Q: The target is a PAS domain-containing protein from Ferrovibrio sp., possibly a single domain of it.

Target sequence: MKLEKPILQQLQAYWEDKRGDRPYPGREDIDPLELRFIIGHLILVDIEPTPLRFRYRLFGTAIAQRQGFDMTGKYLDQHPWPDLAEMARQTYCEVMATSKPTLIRRHGLVSDGYVDHQSLILPLGHSQVDMIMAGVAFTPAAERHLS

Starting minibinder: MTIEELRKKFLEKVEEGKKIEEPSDPEKTILIEYARMLIEKLAKEGRYDEIREVLEKIKNELNEKTARYILKKLRAELGPSDPEIDRIIKEVLQ

The two are predicted to dock like this:
């Protein structure tokens, strides 16, 4: 997996540290204060098993601002963009099946112009994956020319 | 983190937050997440009187705008899965 965004590299290092020798850390191993560096770009998703549904626990405000809606407390199947929702569902299911991090990269237009974004999708759980932690990093068109 | 550790972290964030008229998004979000983690553990142990105390501390010690924002977020995060928590937050929001 090739992470290009420093903020996502930091998130991956944090997750690796918390899991130790386990396949993934538990939700109780995650400290919100230690994630201050990314918390506005962070998503937490509860996995409900029967029927299988995904419910947003934390929906970072930077993500909500970019998308134009806040999914906090809502289910993925209530998402206003059905193509994005289906891709997210497939990714969460893949992470559940593999128990491994997944990196997604997208290019597209949002309300404030063209962006390039990466999402790092991380499993959390004990005996099975029961929560998804995702970091979303984007490069607005203006920022892509600053370095 | 244990209930005792979470309560300490929650209380520290409330004390920090009451000194700030308009806390930043990270400050609010961290407080919300500590409160959620604490409330979830208390609910698993049936300690609903202590859940009410947590929610009332938010309402009573933070400015009205910040408290209402945080309580509504907690209701969105916790209410759908626990009707008793939903009821308590609804009462505190009055």
């Amino acid at each position: 997996m090739k992470l290009e965004k420093p903020i996502l590299q930091q998130l991956q290092a944090y997750w690796e540290d918390k899991r130790g020798d386990r396949p993934y850390p538990g939700r109780e191993d995650i400290d919100p204060l230690e994630l201050r560096f990314i918390i506005g770009h962070l998503i937490l998703v509860d996995i409900e098993p029967t029927p299988l549904r995904f419910r947003y626990r934390l929906f970072g405000t930077a993500i909500a601002q970019r998308q134009g809606f806040d999914m906090t407390g809502k289910y993925l199947d209530q998402h206003p963009w059905p193509d994005l929702a289906e891709m997210a569902r497939q990714t969460y299911c893949e992470v559940m099946a593999t128990s491994k991090p997944t990196l997604i990269r997208r290019h597209g237009l949002v309300s404030d112009g063209y962006v390039d974004h990466q999402s790092l999708i991380l499993p959390l759980g004990h005996s099975q994956v029961d929560m998804i932690m995702a970091g979303v990093a984007f490069t607005p068109a203006a920022e892509r020319h600053l370095s | 983190m244990t209930i005792e550790e979470l309560r300490k972290k929650f209380l520290e964030k409330v004390e920090e937050g009451k000194k700030i008229e308009e806390p930043s998004d990270p400050e609010k979000t961290i407080l919300i997440e500590y409160a959620r983690m604490l409330i979830e553990k208390l609910a698993k142990e049936g300690r609903y009187d202590e859940i009410r105390e947590v929610l009332e501390k938010i309402k009573n010690e933070l400015n009205e705008k910040t408290a209402r924002y945080i309580l509504k977020k907690l209701r969105a995060e916790l209410g759908p899965s626990d009707p008793e928590i939903d009821r308590i937050i609804k009462e505190v929001l009055q």

A: Every structure and outcome here reflects how a computer model sees the interface, and none is an experimental measurement.

Q: With the starting design as the reference, what does Y34R do in the binder's second helix?

A: Predicted binding is greatly reduced. Binder Tyr34 hydrogen-bonds to target Asp31 and lies against Asp31, Pro32 and Leu33. With arginine, the model cannot place the binder reliably. Arginine could in principle pair with Asp31, but a flexible, charged chain is probably a poor substitute for a ring over proline and leucine.

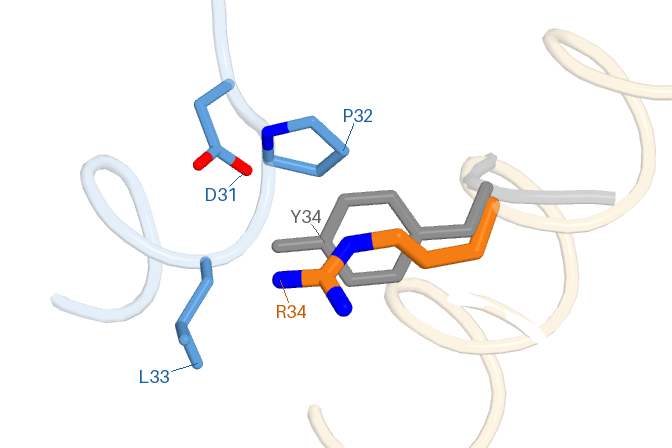
Y34R beside target Asp31, Pro32 and Leu33, with the old side chain in gray, the new one in orange and target residues in blue. Dashes in these pictures mark polar contacts in a single prediction; the discussion ignores those that don't recur across predictions.

Q: What about D25S/K41R/L78Y?

A: The modelled interaction gets much weaker. Binder Asp25 hydrogen-bonds to target Thr61, which serine only grazes. Binder Lys41 forms a salt bridge with target Glu28 that arginine does not keep, despite having the same charge. Binder Leu78 just brushes target Arg57, and tyrosine finds no lasting contact. The lost polar links may explain the drop, but the mutations cannot be judged separately.

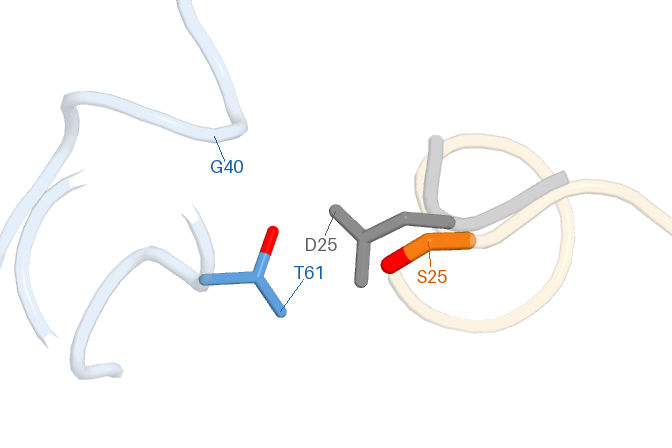
D25S with target Gly40 and Thr61.

Q: How does D25P/Y34F fare?

A: It is predicted to be strongly deleterious, leaving no dependable binding mode. Phenylalanine keeps the ring at binder position 34 but lacks the hydroxyl for bonding to target Asp31. Proline at 25 cannot make aspartate's hydrogen bond to target Thr61, and it constrains the backbone. Either change could be responsible.

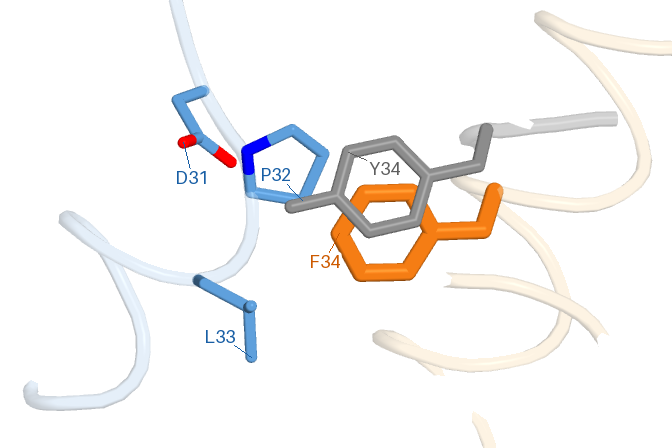
Y34F with target Asp31, Pro32 and Leu33.

Q: And E27Q/E77N, in the second and fourth helices?

A: Predicted binding is reduced. Binder position 27 only skims target Arg36, before and after. Binder Glu77 makes backbone hydrogen bonds with target Arg55 and Arg57 and rests against Arg57. The shorter asparagine still hydrogen-bonds to both but loses the packing, and binder Tyr34 no longer packs against target Asp31. Removing acids near target arginines may also cost some attraction. The starting design remains the reference.

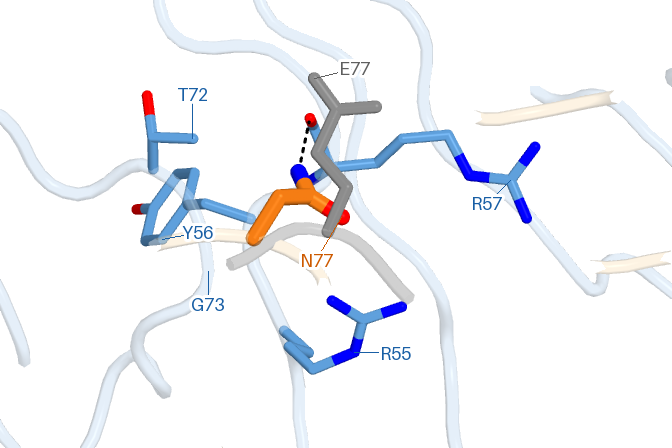
E77N with target Arg55, Tyr56, Arg57, Thr72 and Gly73.

Q: What happens with P26D/E33Q, both in the second helix?

A: The modelled interaction gets stronger. Binder Pro26 lies against target Arg36, whereas Asp26 lies against target Ile39. Gln33 keeps glutamate's contact with target Pro32 and adds Leu58. An uncharged amide may sit more comfortably between these nonpolar residues, though neither mutation is tested alone. The gain comes even with binder Lys13 now near the like-charged target Arg36. Both mutations enter the reference.

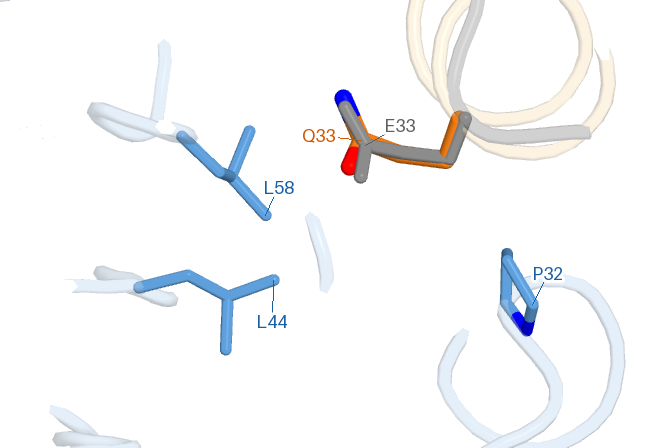
E33Q with target Pro32, Leu44 and Leu58.

Q: What does I20V/E27D/S81I do to that design?

A: Predicted binding is improved, and all three mutations carry forward. Binder position 20, in a loop, has no persistent target contact either way. In the reference, binder Glu27 forms a salt bridge with target Arg36, and Asp27 preserves it. In the fourth helix, Ser81 hardly reaches target Arg55, while isoleucine packs against it. That nonpolar contact is a plausible contributor, although it is not isolated and binder Glu77 loses its backbone hydrogen bond with target Arg57.

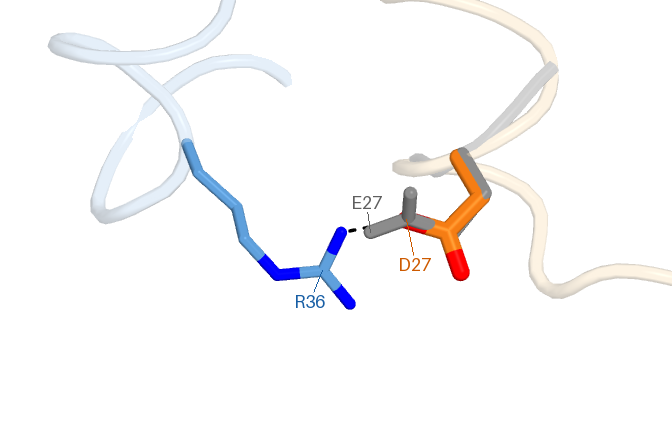
E27D with target Arg36.

Q: What is the effect of Q33K alone?

A: Predicted binding falls sharply, and the model finds no convincing arrangement for the complex. Binder Gln33 sits against target Pro32 and Leu58, with target Arg27 in the neighborhood. Since glutamate and glutamine both fit here, the likely problem is lysine's positive charge or its extra length.

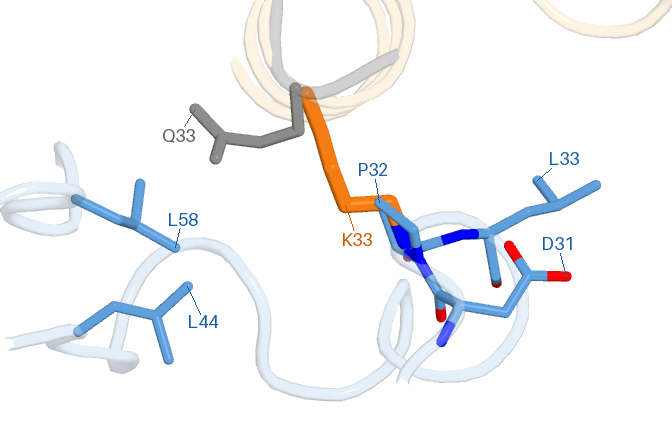
Q33K overlaid on the reference's pose, with target Asp31, Pro32, Leu33, Leu44 and Leu58.

Q: How about D26I/E40K?

A: This pair is predicted to be highly deleterious, again without a trustworthy docked structure. Binder Asp26 touches target Ile39, so isoleucine might seem a natural match. However, binder Glu40 forms a salt bridge with target Arg57, and lysine would turn that attraction into repulsion. The charge reversal is the likelier cause, but D26I may contribute.

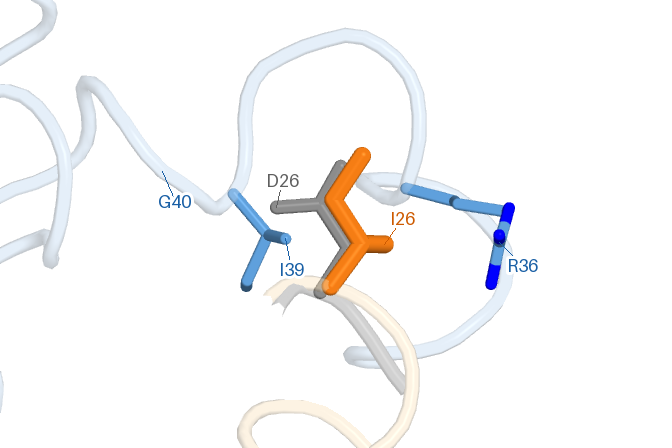
D26I overlaid on the reference's pose, with target Arg36, Ile39 and Gly40.

Q: What does R36D do in the binder's second helix?

A: It is predicted to be beneficial and becomes part of the reference. The binder's Arg36 presses against target Arg57, putting positive charges side by side. Aspartate instead forms salt bridges with target Arg27 and Arg57. Binder Gln33 also gains a hydrogen bond to Arg27, and binder Met37 packs against it, while binder Tyr34 loses contact with target Leu33. This mutation is made alone, so the gain belongs to it, probably through relieving repulsion and adding attraction.

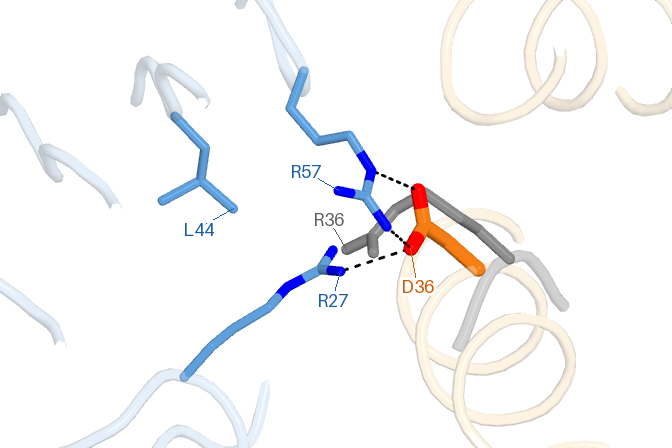
R36D with target Arg27, Leu44 and Arg57.

Q: And K13M/E77Q, in the first and fourth helices?

A: Predicted binding is essentially unchanged, so the reference stays. Methionine removes binder Lys13's charge from beside target Arg36 but makes no stable contact itself. Binder Gln77 keeps glutamate's packing against target Arg57, hydrogen-bonds to its backbone and reaches target Thr72. These changes look favorable, and the contacts do not explain why they bring no gain.

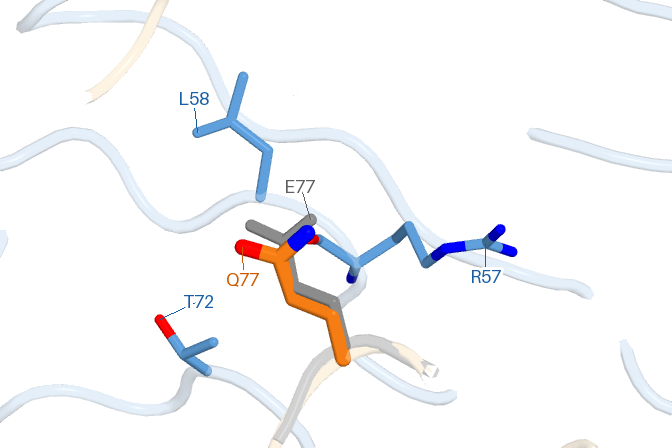
E77Q with target Arg57, Leu58 and Thr72.

Q: What comes of Q33D/D36Y/M37Q?

A: The modelled interaction becomes far weaker. Binder Asp33 turns glutamine's hydrogen bond with target Arg27 into a salt bridge but no longer reaches target Leu58. Binder Tyr36 rests against target Arg57, giving up aspartate's salt bridges. Binder Gln37 keeps methionine's contact with Arg27 but not with target Pro32. Binder Glu40 also loses its bridge to Arg27. The combined loss of nonpolar packing and charge pairing probably outweighs the new bridge.

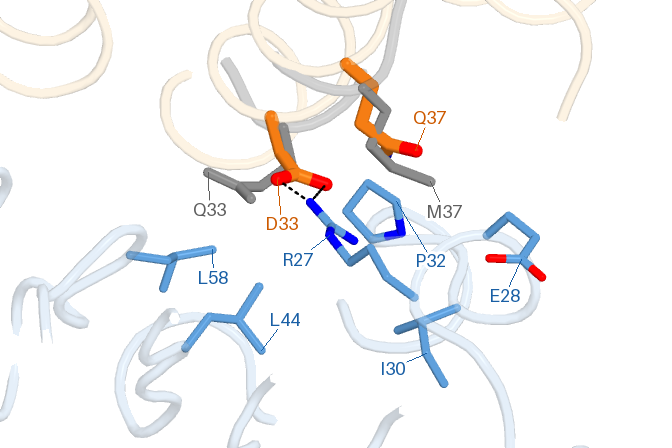
Q33D and M37Q with target Arg27, Glu28, Ile30, Pro32, Leu44 and Leu58.

Q: What about Q33E/E40D/E77R?

A: The set is predicted to be neutral and is not kept. Binder Glu33 gains a salt bridge with target Arg27 but loses Leu58. The shorter binder Asp40 still pairs with target Arg57, though no longer with Arg27. Binder Arg77 adds hydrogen bonds involving the backbone at target Arg55 and Arg57 and touches Leu58, while bringing positive charge near Arg27. Gains and losses may cancel.

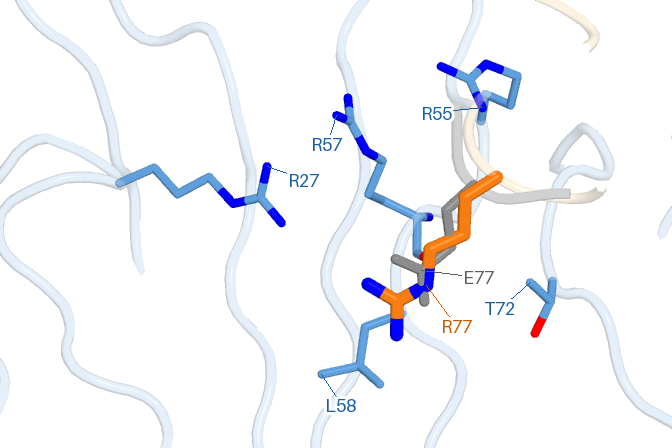
E77R with target Arg27, Arg55, Arg57, Leu58 and Thr72.

Q: How does Y34S/D36E/E77Y turn out?

A: The modelled interaction gets weaker. Binder Glu36 preserves the salt bridges with target Arg27 and Arg57. Binder Tyr77 hydrogen-bonds to target Asp46 and Arg57 and spreads across Arg55, Tyr56 and Arg57. But binder Ser34 loses tyrosine's hold on target Asp31 and scarcely meets Pro32, and binder Met1 lets go of target Glu28 and Asp31. Losing the Tyr34 ring is the likeliest cause, in keeping with Y34R.

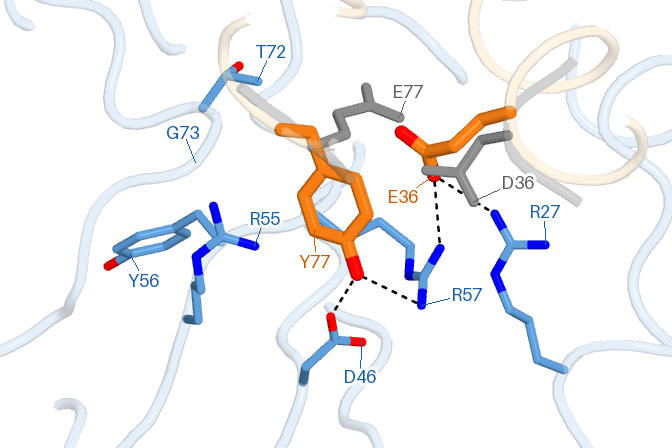
E77Y and D36E with target Arg27, Asp46, Arg55, Tyr56, Arg57, Thr72 and Gly73.

Q: What does D36S/D86E do?

A: Predicted binding stays about the same, and so does the reference. Binder Ser36 trades aspartate's salt bridges for a hydrogen bond to target Arg27, while binder Glu77 takes up salt bridges with target Arg27 and Arg57. Position 86, in the binder's fifth helix, makes no regular target contact with either acid. This suggests that another acid can cover for Asp36, and that much of R36D's benefit comes from removing the arginine.

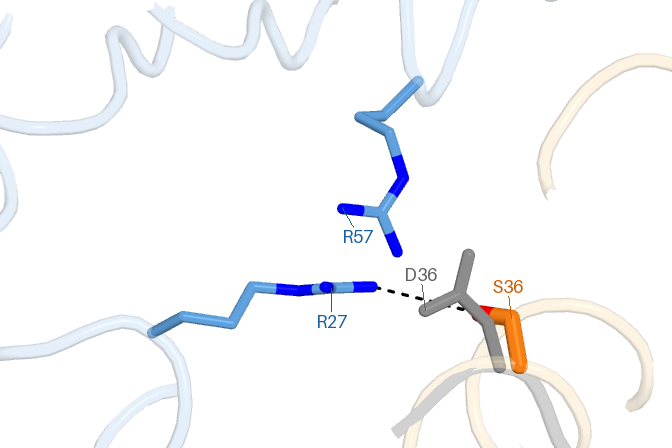
D36S with target Arg27 and Arg57.

Q: And D27N/D36R/E40K?

A: Predicted binding is severely reduced, with no reliable placement of the binder. Asparagine removes the charge that pairs binder Asp27 with target Arg36. Binder Asp36 and Glu40, which both pair with target Arg27 and Arg57, become positive. Repulsion is the natural inference. Earlier designs dock with arginine at binder position 36, but they retain Glu40.

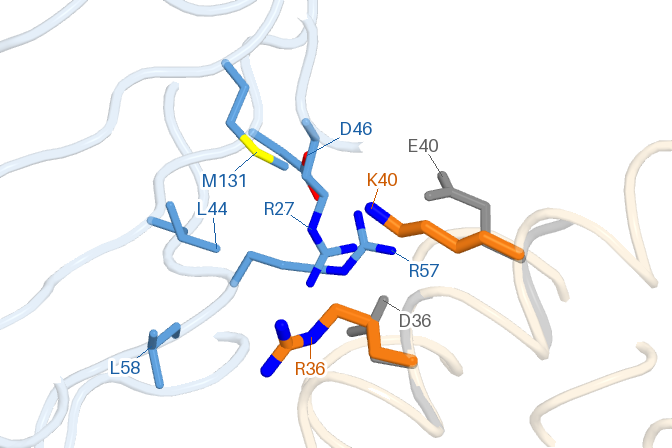
D36R and E40K overlaid on the reference's pose, with target Arg27, Leu44, Asp46, Arg57, Leu58 and Met131.

Q: Which design comes out best overall?

A: The reference from round nine, carrying I20V/P26D/E27D/E33Q/R36D/S81I. Its predicted binding is greatly improved over the starting design, and its interface is modelled with confidence.

Final sequence: MTIEELRKKFLEKVEEGKKVEEPSDDDKTILIQYADMLIEKLAKEGRYDEIREVLEKIKNELNEKTARYILKKLRAELGPIDPEIDRIIKEVLQ

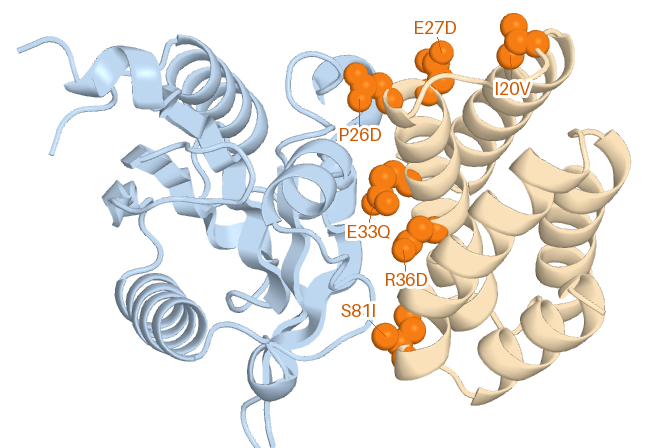
The whole final complex, with the target in pale blue, the binder in pale orange and side chains that differ from the start as orange spheres.

Q: What does this target want from a binder?

A: The predictions favor a second helix that meets the target's arginines with acids and covers the nonpolar residues beside them. Binder positions 36 and 40 face target Arg27 and Arg57. Aspartate at 36 and glutamate at 40 suit them, and Ser36 is tolerated with other acids nearby. Binder Asp27 similarly pairs with target Arg36.

Around target Pro32, the predictions favor binder Ile30, Met37 and especially Tyr34, whose ring packs while its hydroxyl bonds to target Asp31. Position 33 suits glutamine, which reaches both target Arg27 and Leu58, and it also accepts glutamate.

At the edges, binder Lys9 and Lys73 pair with target Asp31 and Asp70, and binder Asp25 and Asp26 rest against target Thr61 and Ile39. Binder position 77 is more permissive, accepting glutamine or arginine in the combinations tried without a predicted gain.

The predictions argue against positive charge at binder positions 33, 36 and 40, and against replacing Tyr34 or Asp25, although the evidence for 25 and 40 comes only from combined mutations.